How a Nanobody Meets a Mixed Greasy and Acidic Patch on a Bacterial TIGR00296 Family Protein

The surface covered here is a patch where helices, strands and loops of the target come together. Greasy and aromatic side chains sit in the middle of it, acidic ones lie among and beside them, and a strand edge offers exposed backbone. The target is a TIGR00296 family protein from Bacteria, and the binder is a nanobody. Nothing was measured in a laboratory: the structures and the outcomes alike were computed, each effect being called from a structure prediction model's view of the interface.

Target sequence: MEKEKAKILINLARESIEKGLKGKMYEPENIDTSKEIKEEFNYKRGVFTSLYVYPEKKLRGCIGVPYPVYPLWKAVIISSYESAFCDPRFNPLKKEEFSKIVIELTILTEPEKLTGEPEDYINQIEIGKHGLIVQRGIFKGLLLPQVAIEWNFNEEEFLSETCLKAGLPDNAWKDKDTSVYRFSGILIKEKEPFGEIEVKDLSSL
Starting nanobody sequence: DVQLVESGGGLVQPGGSLRLSCAASESLFRYWARAWYRQGPGEQRELVAVIEPDGTPNYADSVKGRFTISRDNAKNMVYLLMSNLRPEDTAVYYCNRYNWEPWGQGTQVTVSS

Folding the sequences together gives this model.
């Protein structure tokens, strides 16, 4: 993703949070988004918006729209509002904090279903590059690539923990009725509040 | 103060029907998948039905064909129409976002002859 396009998405995130700070009656459609931006980012992706206190890089909020159900432009707006105001681990973001945070967008790639026998799944997963989705009937769970690094999971542990996230037994990925998907991500982050944008494509590592 | 208010529970005979309602006051209600859960006596809370923002439903095997989940995004409402009720459907029913931590008070459904 080009830095100019990445900056547009960060600006949408900033506008979403700023609008939320100014009013309680918030709708994504009320963000003034040009027709060109909507057309450019009309494709559906999962998105996480992470907010960090600058310069300490302490987590301040992180909520995602994890499945590709909305156009990217809309998913960024929704995820950013929720991360600022609706993360139950934190109080809603205050106006005085707005200039003291940095934003990181994680845009998820389209999920790819793992193939072959369950024993073959381990060779299709790269720790630090891939996230996982597990689905069996009504049960569905997702873990981001960072989770495996943070908790030092190997591939089998990552599969098991994703099953637990879905509300399934930890060995559910071994059942043929369970679908397992991998995905990666594009990271877009501010180096400092309102500052330079950095883009990192995890799928090319 | 809970932002989720479940209602519509009660005592019903086997084979009967009930319609549960869930009122939510969240700003972005319509953009999230919504779910009904239930917890029977001495049991863990279990997922019963999920409805996506676009209205696409999914059901646990135990209720498929008998229960219908729906939503009204304009009114911030989620519904669970329960038909052909059985004694094993007796539980406190909760609504929430799919995989979300805060819980409401729930609504009691008792299926008894």
């Amino acid at each position: 993703m080009e830095k100019e396009k990445a900056k547009i998405l960060i600006n949408l995130a900033r506008e979403s949070i700023e609008k939320g700070l100014k009013g309680k009656m918030y709708e994504p459609e009320n963000i003034d988004t040009s027709k060109e931006i909507k057309e450019e980012f009309n494709y559906k992706r999962g998105v996480f918006t992470s907010l960090y206190v600058y310069p300490e890089k302490k987590l301040r909020g992180c909520i995602g729209v994890p499945y590709p159900v909305y156009p990217l432009w809309k998913a960024v707006i929704i995820s950013s509002y929720e991360s600022a105001f609706c993360d139950p681990r934190f109080n809603p973001l205050k106006k005085e904090e707005f200039s003291k945070i940095v934003i990181e967008l994680t845009i998820l790639t389209e999920p790819e279903k793992l193939t072959g026998e369950p024993e073959d799944y381990i060779n299709q997963i790269e720790i630090g590059k891939h996230g996982l989705i597990v689905q069996r009937g009504i049960f569905k769970g997702l873990l981001l690539p960072q989770v495996a690094i943070e908790w030092n999971f190997n591939e089998e542990e990552f599969l098991s923990e994703t099953c637990l996230k879905a509300g399934l037994p930890d060995n559910a990925w071994k059942d043929k009725d369970t679908s397992v998907y991998r995905f990666s991500g594009i990271l877009i982050k501010e180096k400092e509040p309102f500052g330079e944008i950095e883009v990192k494509d995890l799928s090319s590592l | 103060d809970v932002q989720l208010v479940e209602s519509g529970g009660g005592l019903v005979q086997p084979g009967g029907s009930l319609r549960l309602s869930c009122a939510a006051s969240e700003s972005l209600f319509r953009y999230w998948a919504r779910a009904w859960y239930r917890q029977g006596p001495g049991e863990q809370r279990e997922l019963v039905a999920v409805i996506e923002p676009d209205g696409t439903p999914n059901y646990a095997d135990s209720v498929k064909g008998r229960f219908t989940i729906s939503r009204d995004n304009a009114k911030n409402m989620v519904y669970l129409l329960m038909s052909n009720l059985r004694p094993e459907d007796t539980a406190v029913y909760y609504c929430n976002r799919y995989n979300w931590e805060p819980w409401g008070q729930g609504t009691q459904v008792t299926v008894s002859s």

Residues are numbered sequentially along each chain, not by an antibody scheme. In the starting model, the binder's first loop, CDR1, did much of the work. Its Leu28, Tyr31 and Trp32 lay over the target's Pro28, Ile78 and Glu82 and their neighbors, while its Arg30 formed salt bridges with the target's Glu27 and Glu29. From CDR2, the binder's Val50 and Asn58 met the target's Ile138. From CDR3, Arg97 paired with the target's Glu82, Tyr98 reached the strand backbone, and Trp100 covered the target's Ile63 and Pro88. Each mutation below was tried on the working design, meaning the best one so far.

Design 1. The first mutation was R30V, in CDR1, and it is predicted to bind worse. The binder's Arg30 had held salt bridges with the target's Glu27 and Glu29, whereas the model could not settle Val30 in a reliable position. Valine carries no charge, so losing the attraction to two acidic residues probably explains the drop. The starting sequence remained the working design.

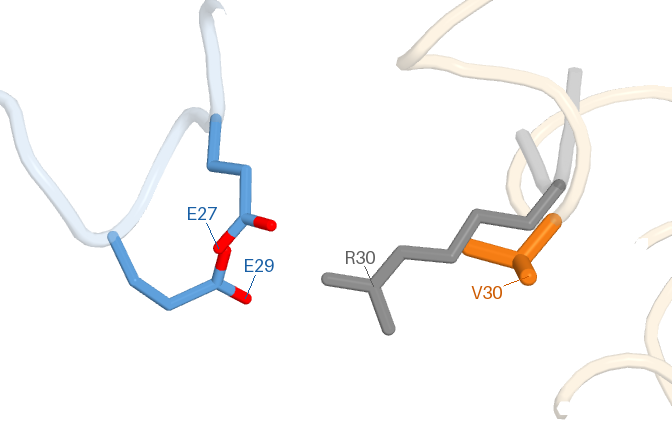
Close-up of R30V, with the old side chain in gray, the new one in orange and the target's Glu27 and Glu29 in blue. Throughout, dashed lines are the polar contacts of just the one model drawn; only those that persist from model to model count as bonds in the text.

Design 2. Next came Y59W, at the edge of CDR2, and predicted binding was essentially unchanged. The binder's Tyr59 had only grazed the target's Ile138, and Trp59 did the same. A larger aromatic ring seems to have found nothing more to hold. The working design stayed as it was.

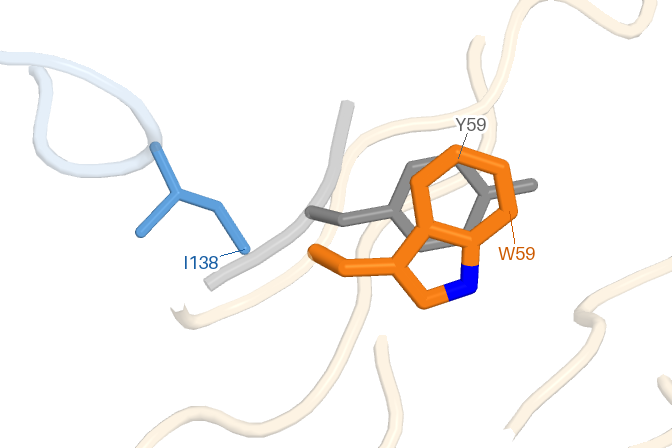
Close-up of Y59W beside the target's Ile138.

Design 3. W32Y changed the center of CDR1, and by the model it is less likely to bind. The binder's Trp32 had covered the target's Ile63, Gly64, Ile78 and Glu82, with a hydrogen bond to Glu82. Tyr32 kept contact with Ile78 and Glu82 but lost the rest, including that hydrogen bond. Tyrosine is smaller, which likely left part of the patch uncovered. Trp32 was kept.

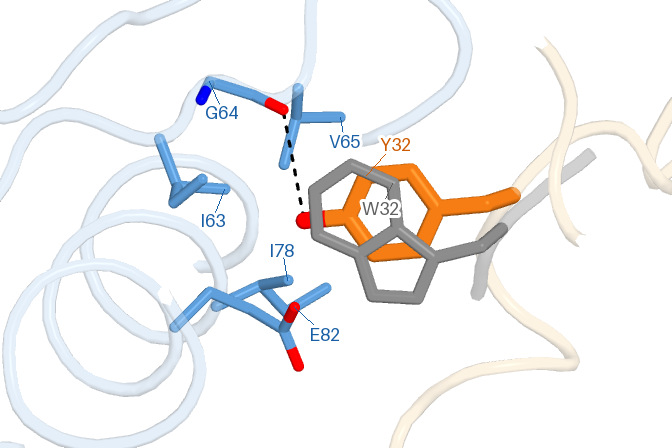
Close-up of W32Y among the target's Ile63, Gly64, Val65, Ile78 and Glu82.

Design 4. Y59D returned to the edge of CDR2, and its predicted binding is stronger. The contacts do not say why: Asp59, like Tyr59 before it, only skimmed the target's Ile138. Aspartate is smaller and negatively charged, but the model showed no target partner for that charge. Y59D was carried forward into the working design.

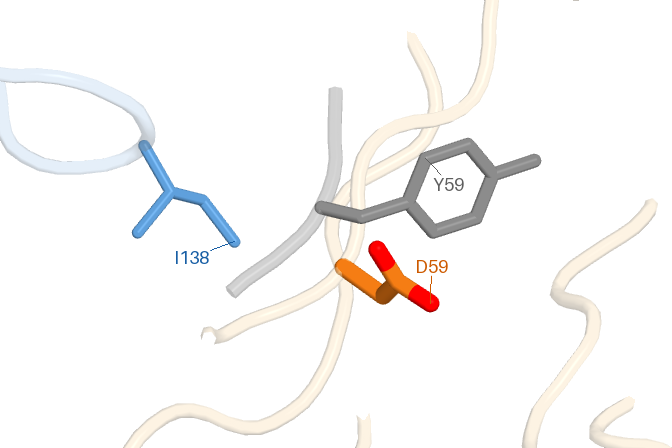
Close-up of Y59D beside the target's Ile138.

Design 5. D59T then replaced the new aspartate, and predicted binding was weaker. Thr59 had the same faint contact with the target's Ile138, so once more the contacts offer no explanation. What can be said is that the three uncharged residues modeled here, Tyr, Trp and Thr, all ranked below Asp. Asp59 stayed.

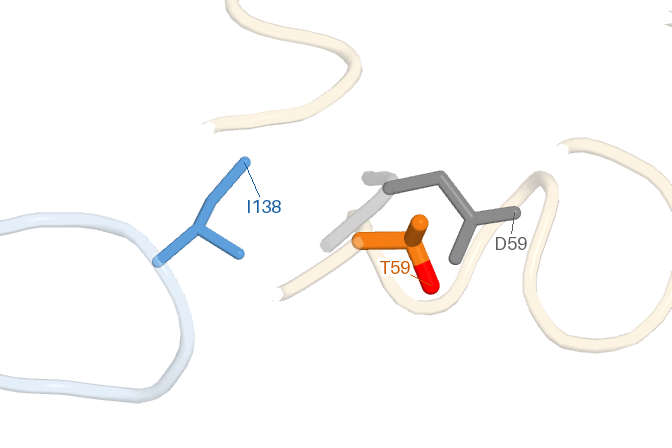
Close-up of D59T beside the target's Ile138.

Design 6. W100F, in CDR3, is predicted to bind worse. The binder's Trp100 had rested firmly on the target's Ile63 and Pro88. Phe100 touched those two and Cys86 only lightly. Phenylalanine is also aromatic but smaller, so reduced coverage of this greasy spot is a reasonable inference. The working design kept Trp100.

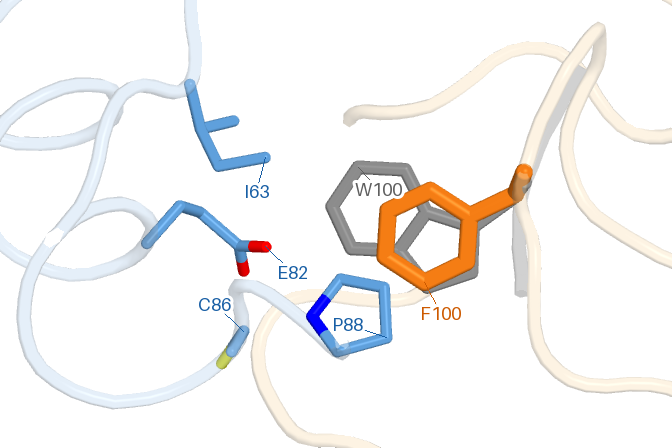
Close-up of W100F near the target's Ile63, Glu82, Cys86 and Pro88.

Design 7. R30P brought a second replacement for the CDR1 arginine, and predicted binding was reduced by a large margin. The salt bridges from the binder's Arg30 to the target's Glu27 and Glu29 had no successor, since Pro30 could not be placed with confidence. Like valine, proline has no positive charge to offer the two glutamates. Arg30 was retained.

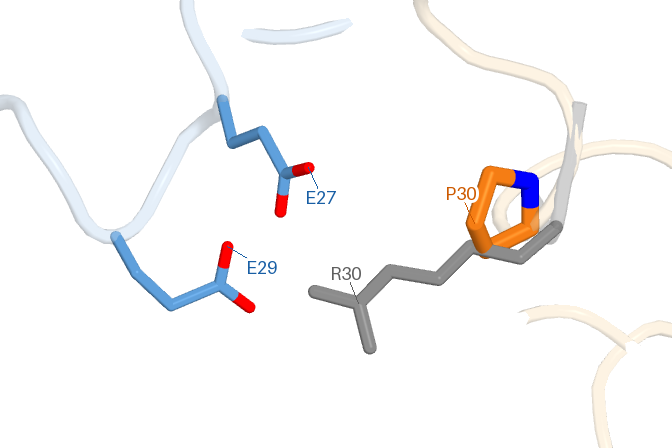
Close-up of R30P near the target's Glu27 and Glu29.

Design 8. P53G altered the tip of CDR2, and the model expects it to bind much worse. The binder's Pro53 had made only slight contact with the target's Tyr70, and Gly53 had no dependable placement. So small a contact hardly accounts for so large a loss. Glycine is more flexible than proline, which may have unsettled the loop, but that is a guess. Pro53 remained.

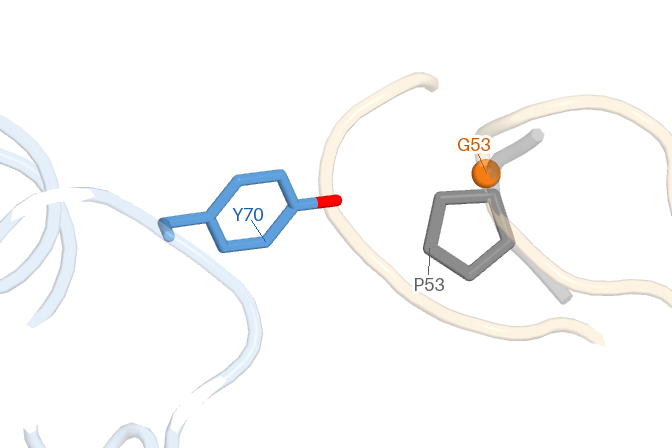
Close-up of P53G near the target's Tyr70.

Design 9. Y31D + Y98F changed CDR1 and CDR3 together, and the pair is far less likely to bind, by the model. The binder's Tyr31 had lain against the target's Pro28, Tyr70 and Ile78, with a hydrogen bond to Glu29 and another from its own backbone to Tyr70. Its Tyr98 side chain had bonded to the backbone of the target's Ile138 and Lys140. Neither new residue was placed reliably. Aspartate would bring negative charge near target glutamates, a plausible problem, but the two effects cannot be separated. Both tyrosines stayed.

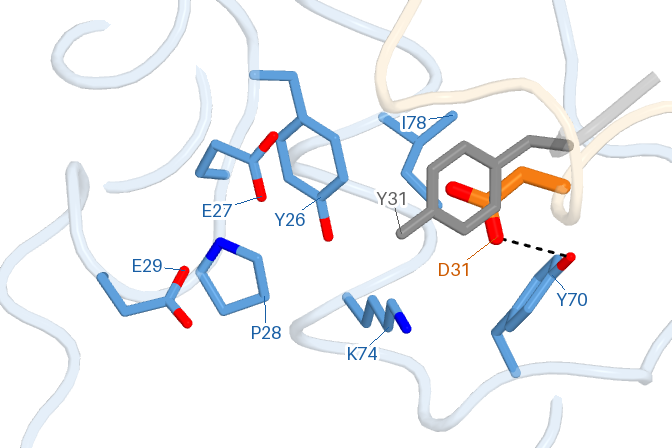
Close-up of Y31D among the target's Tyr26, Glu27, Pro28, Glu29, Tyr70, Lys74 and Ile78.

Design 10. L28Q + R97K was another pairing across CDR1 and CDR3, and its predicted binding is much weaker. The binder's Leu28 had nestled against the target's Tyr26, Ile78, Tyr81 and Glu82, and its Arg97 had formed a salt bridge with Glu82. The model gave no firm position to either replacement. Glutamine is more polar than leucine and may suit that greasy pocket less well, whereas lysine keeps arginine's positive charge. Which change did the harm is unknown, and neither was adopted.

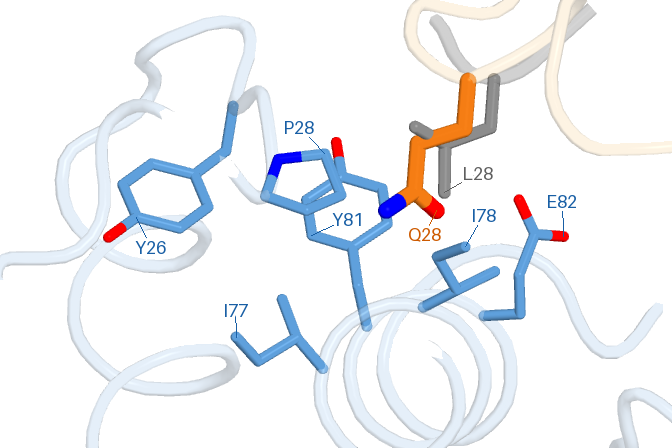
Close-up of L28Q among the target's Tyr26, Pro28, Ile77, Ile78, Tyr81 and Glu82.

Design 11. S27V + V50L paired a CDR1 mutation with one in CDR2, and predicted binding held level. The binder's residue 27 rested on the target's Tyr81 as either serine or valine. At residue 50, valine had sat snugly on the target's Ile138, while leucine only brushed it. That small loss did not register in the outcome, though the paired change could have masked it. The working design was not altered.

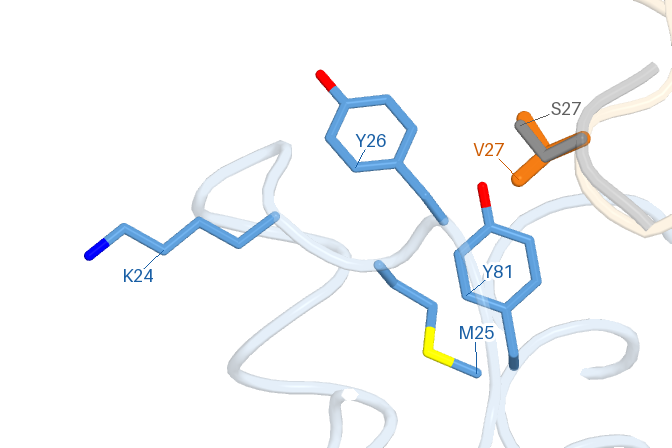
Close-up of S27V near the target's Lys24, Met25, Tyr26 and Tyr81.

Design 12. W32K + E101M came next, and the combination is predicted to bind far worse. The binder's Trp32 had covered the target's Ile63, Gly64, Val65, Ile78 and Glu82, with a hydrogen bond to Glu82, while its Glu101 had merely touched Pro88. Neither Lys32 nor Met101 had a trustworthy pose. Lysine lacks the broad aromatic surface of tryptophan, a likely handicap here, but the share owed to E101M is untested. Both original residues were kept.

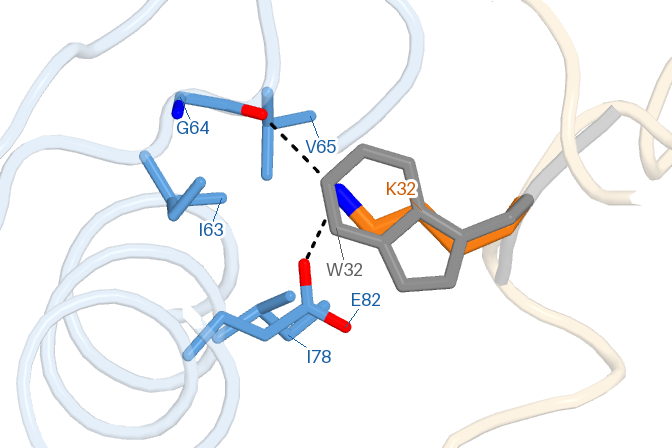
Close-up of W32K among the target's Ile63, Gly64, Val65, Ile78 and Glu82.

Design 13. Y31F tested the CDR1 tyrosine alone, and predicted binding fell sharply. The binder's Tyr31 had made a hydrogen bond to the target's Glu29 as well as its greasy contacts, and Phe31 could not be positioned with confidence. Phenylalanine differs only in lacking the hydroxyl group, so losing that polar group is the likely cause. Tyr31 stayed in the working design.

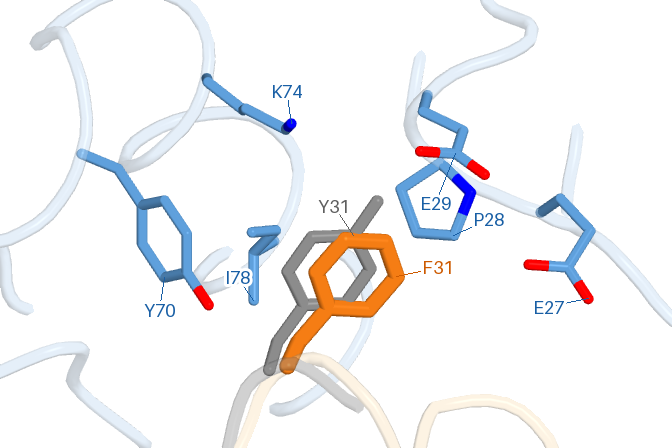
Close-up of Y31F among the target's Glu27, Pro28, Glu29, Tyr70, Lys74 and Ile78.

Design 14. Y98Q + E101G changed two CDR3 residues, and the pair is predicted to bind better. The binder's Tyr98 side chain had bonded to the backbone of the target's Ile138 and Lys140, while Gln98 kept only the bond to Ile138. Glu101 had lightly touched the target's Pro88, and Gly101 had no lasting contact. On contacts alone this looks like a loss, so the gain is unexplained, and credit cannot be divided. Both mutations joined the working design.

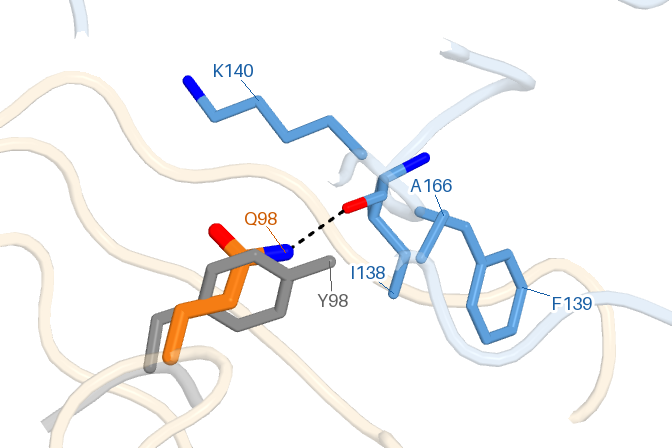
Close-up of Y98Q near the target's Ile138, Phe139, Lys140 and Ala166.

Design 15. N58G, in CDR2, is more likely to bind, by the model. In the working design the binder's Asn58 had only a faint contact with the target's Ile138, and Gly58 had much the same. Elsewhere, the binder's Gln98 now also rested on the target's Lys140. Removing a side chain that was doing little may have let the neighboring surfaces settle, though this is only an inference. N58G was carried forward.

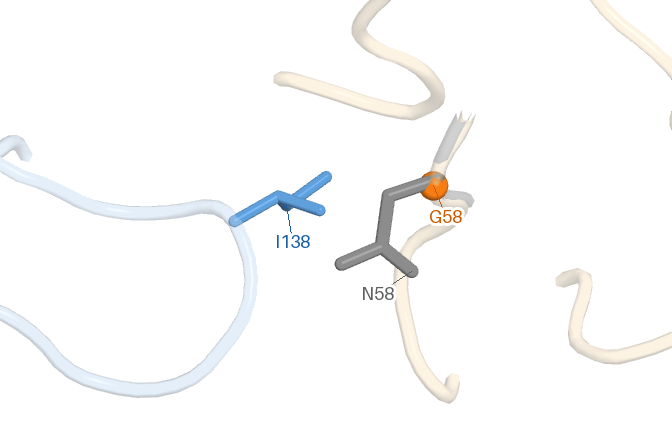
Close-up of N58G beside the target's Ile138.

The overall best is therefore the starting nanobody with Y59D, Y98Q, E101G and N58G, and it is predicted to bind far better than the start.

Final nanobody sequence: DVQLVESGGGLVQPGGSLRLSCAASESLFRYWARAWYRQGPGEQRELVAVIEPDGTPGDADSVKGRFTISRDNAKNMVYLLMSNLRPEDTAVYYCNRQNWGPWGQGTQVTVSS

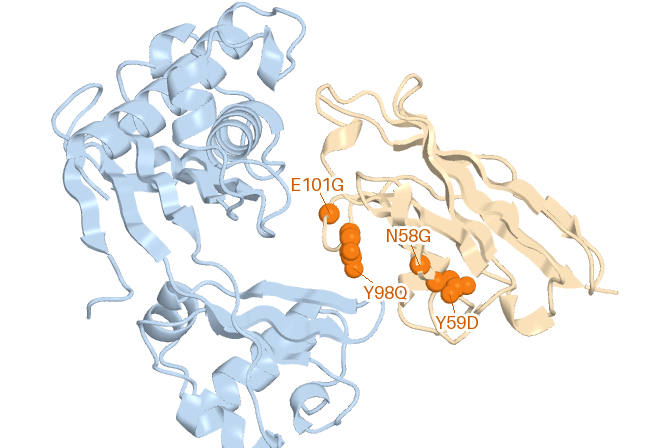
The whole final complex, with the target in pale blue, the binder in pale orange and the side chains that differ from the start as orange spheres.

What does this target want from a binder? The predictions favor a CDR1 that mixes greasy, aromatic and positively charged groups. Position 30 needs a positive charge facing the target's Glu27, position 31 a tyrosine with its hydroxyl, and position 32 a broad tryptophan over Gly64, Val65 and Glu82. In CDR3, tryptophan at 100 suits the target's Ile63 and Pro88 better than phenylalanine does. Arg97 pairs with Glu82 in the final model, and Leu28 sits among greasy neighbors, but those two were only changed together, so their separate worth is open. Gln98 bonds to the backbone of Ile138, and its benefit is tied to E101G. In CDR2, the predictions favor proline at 53, aspartate at 59 and glycine at 58, for reasons the contacts leave mostly unclear. Things to avoid are uncharged residues at 30, smaller aromatics at 32 and 100, and loss of the hydroxyl at 31. One blemish remains: the binder's Glu26 lies close to the target's Glu82, and like charges repel. Whether any of these designs truly binds is still unknown.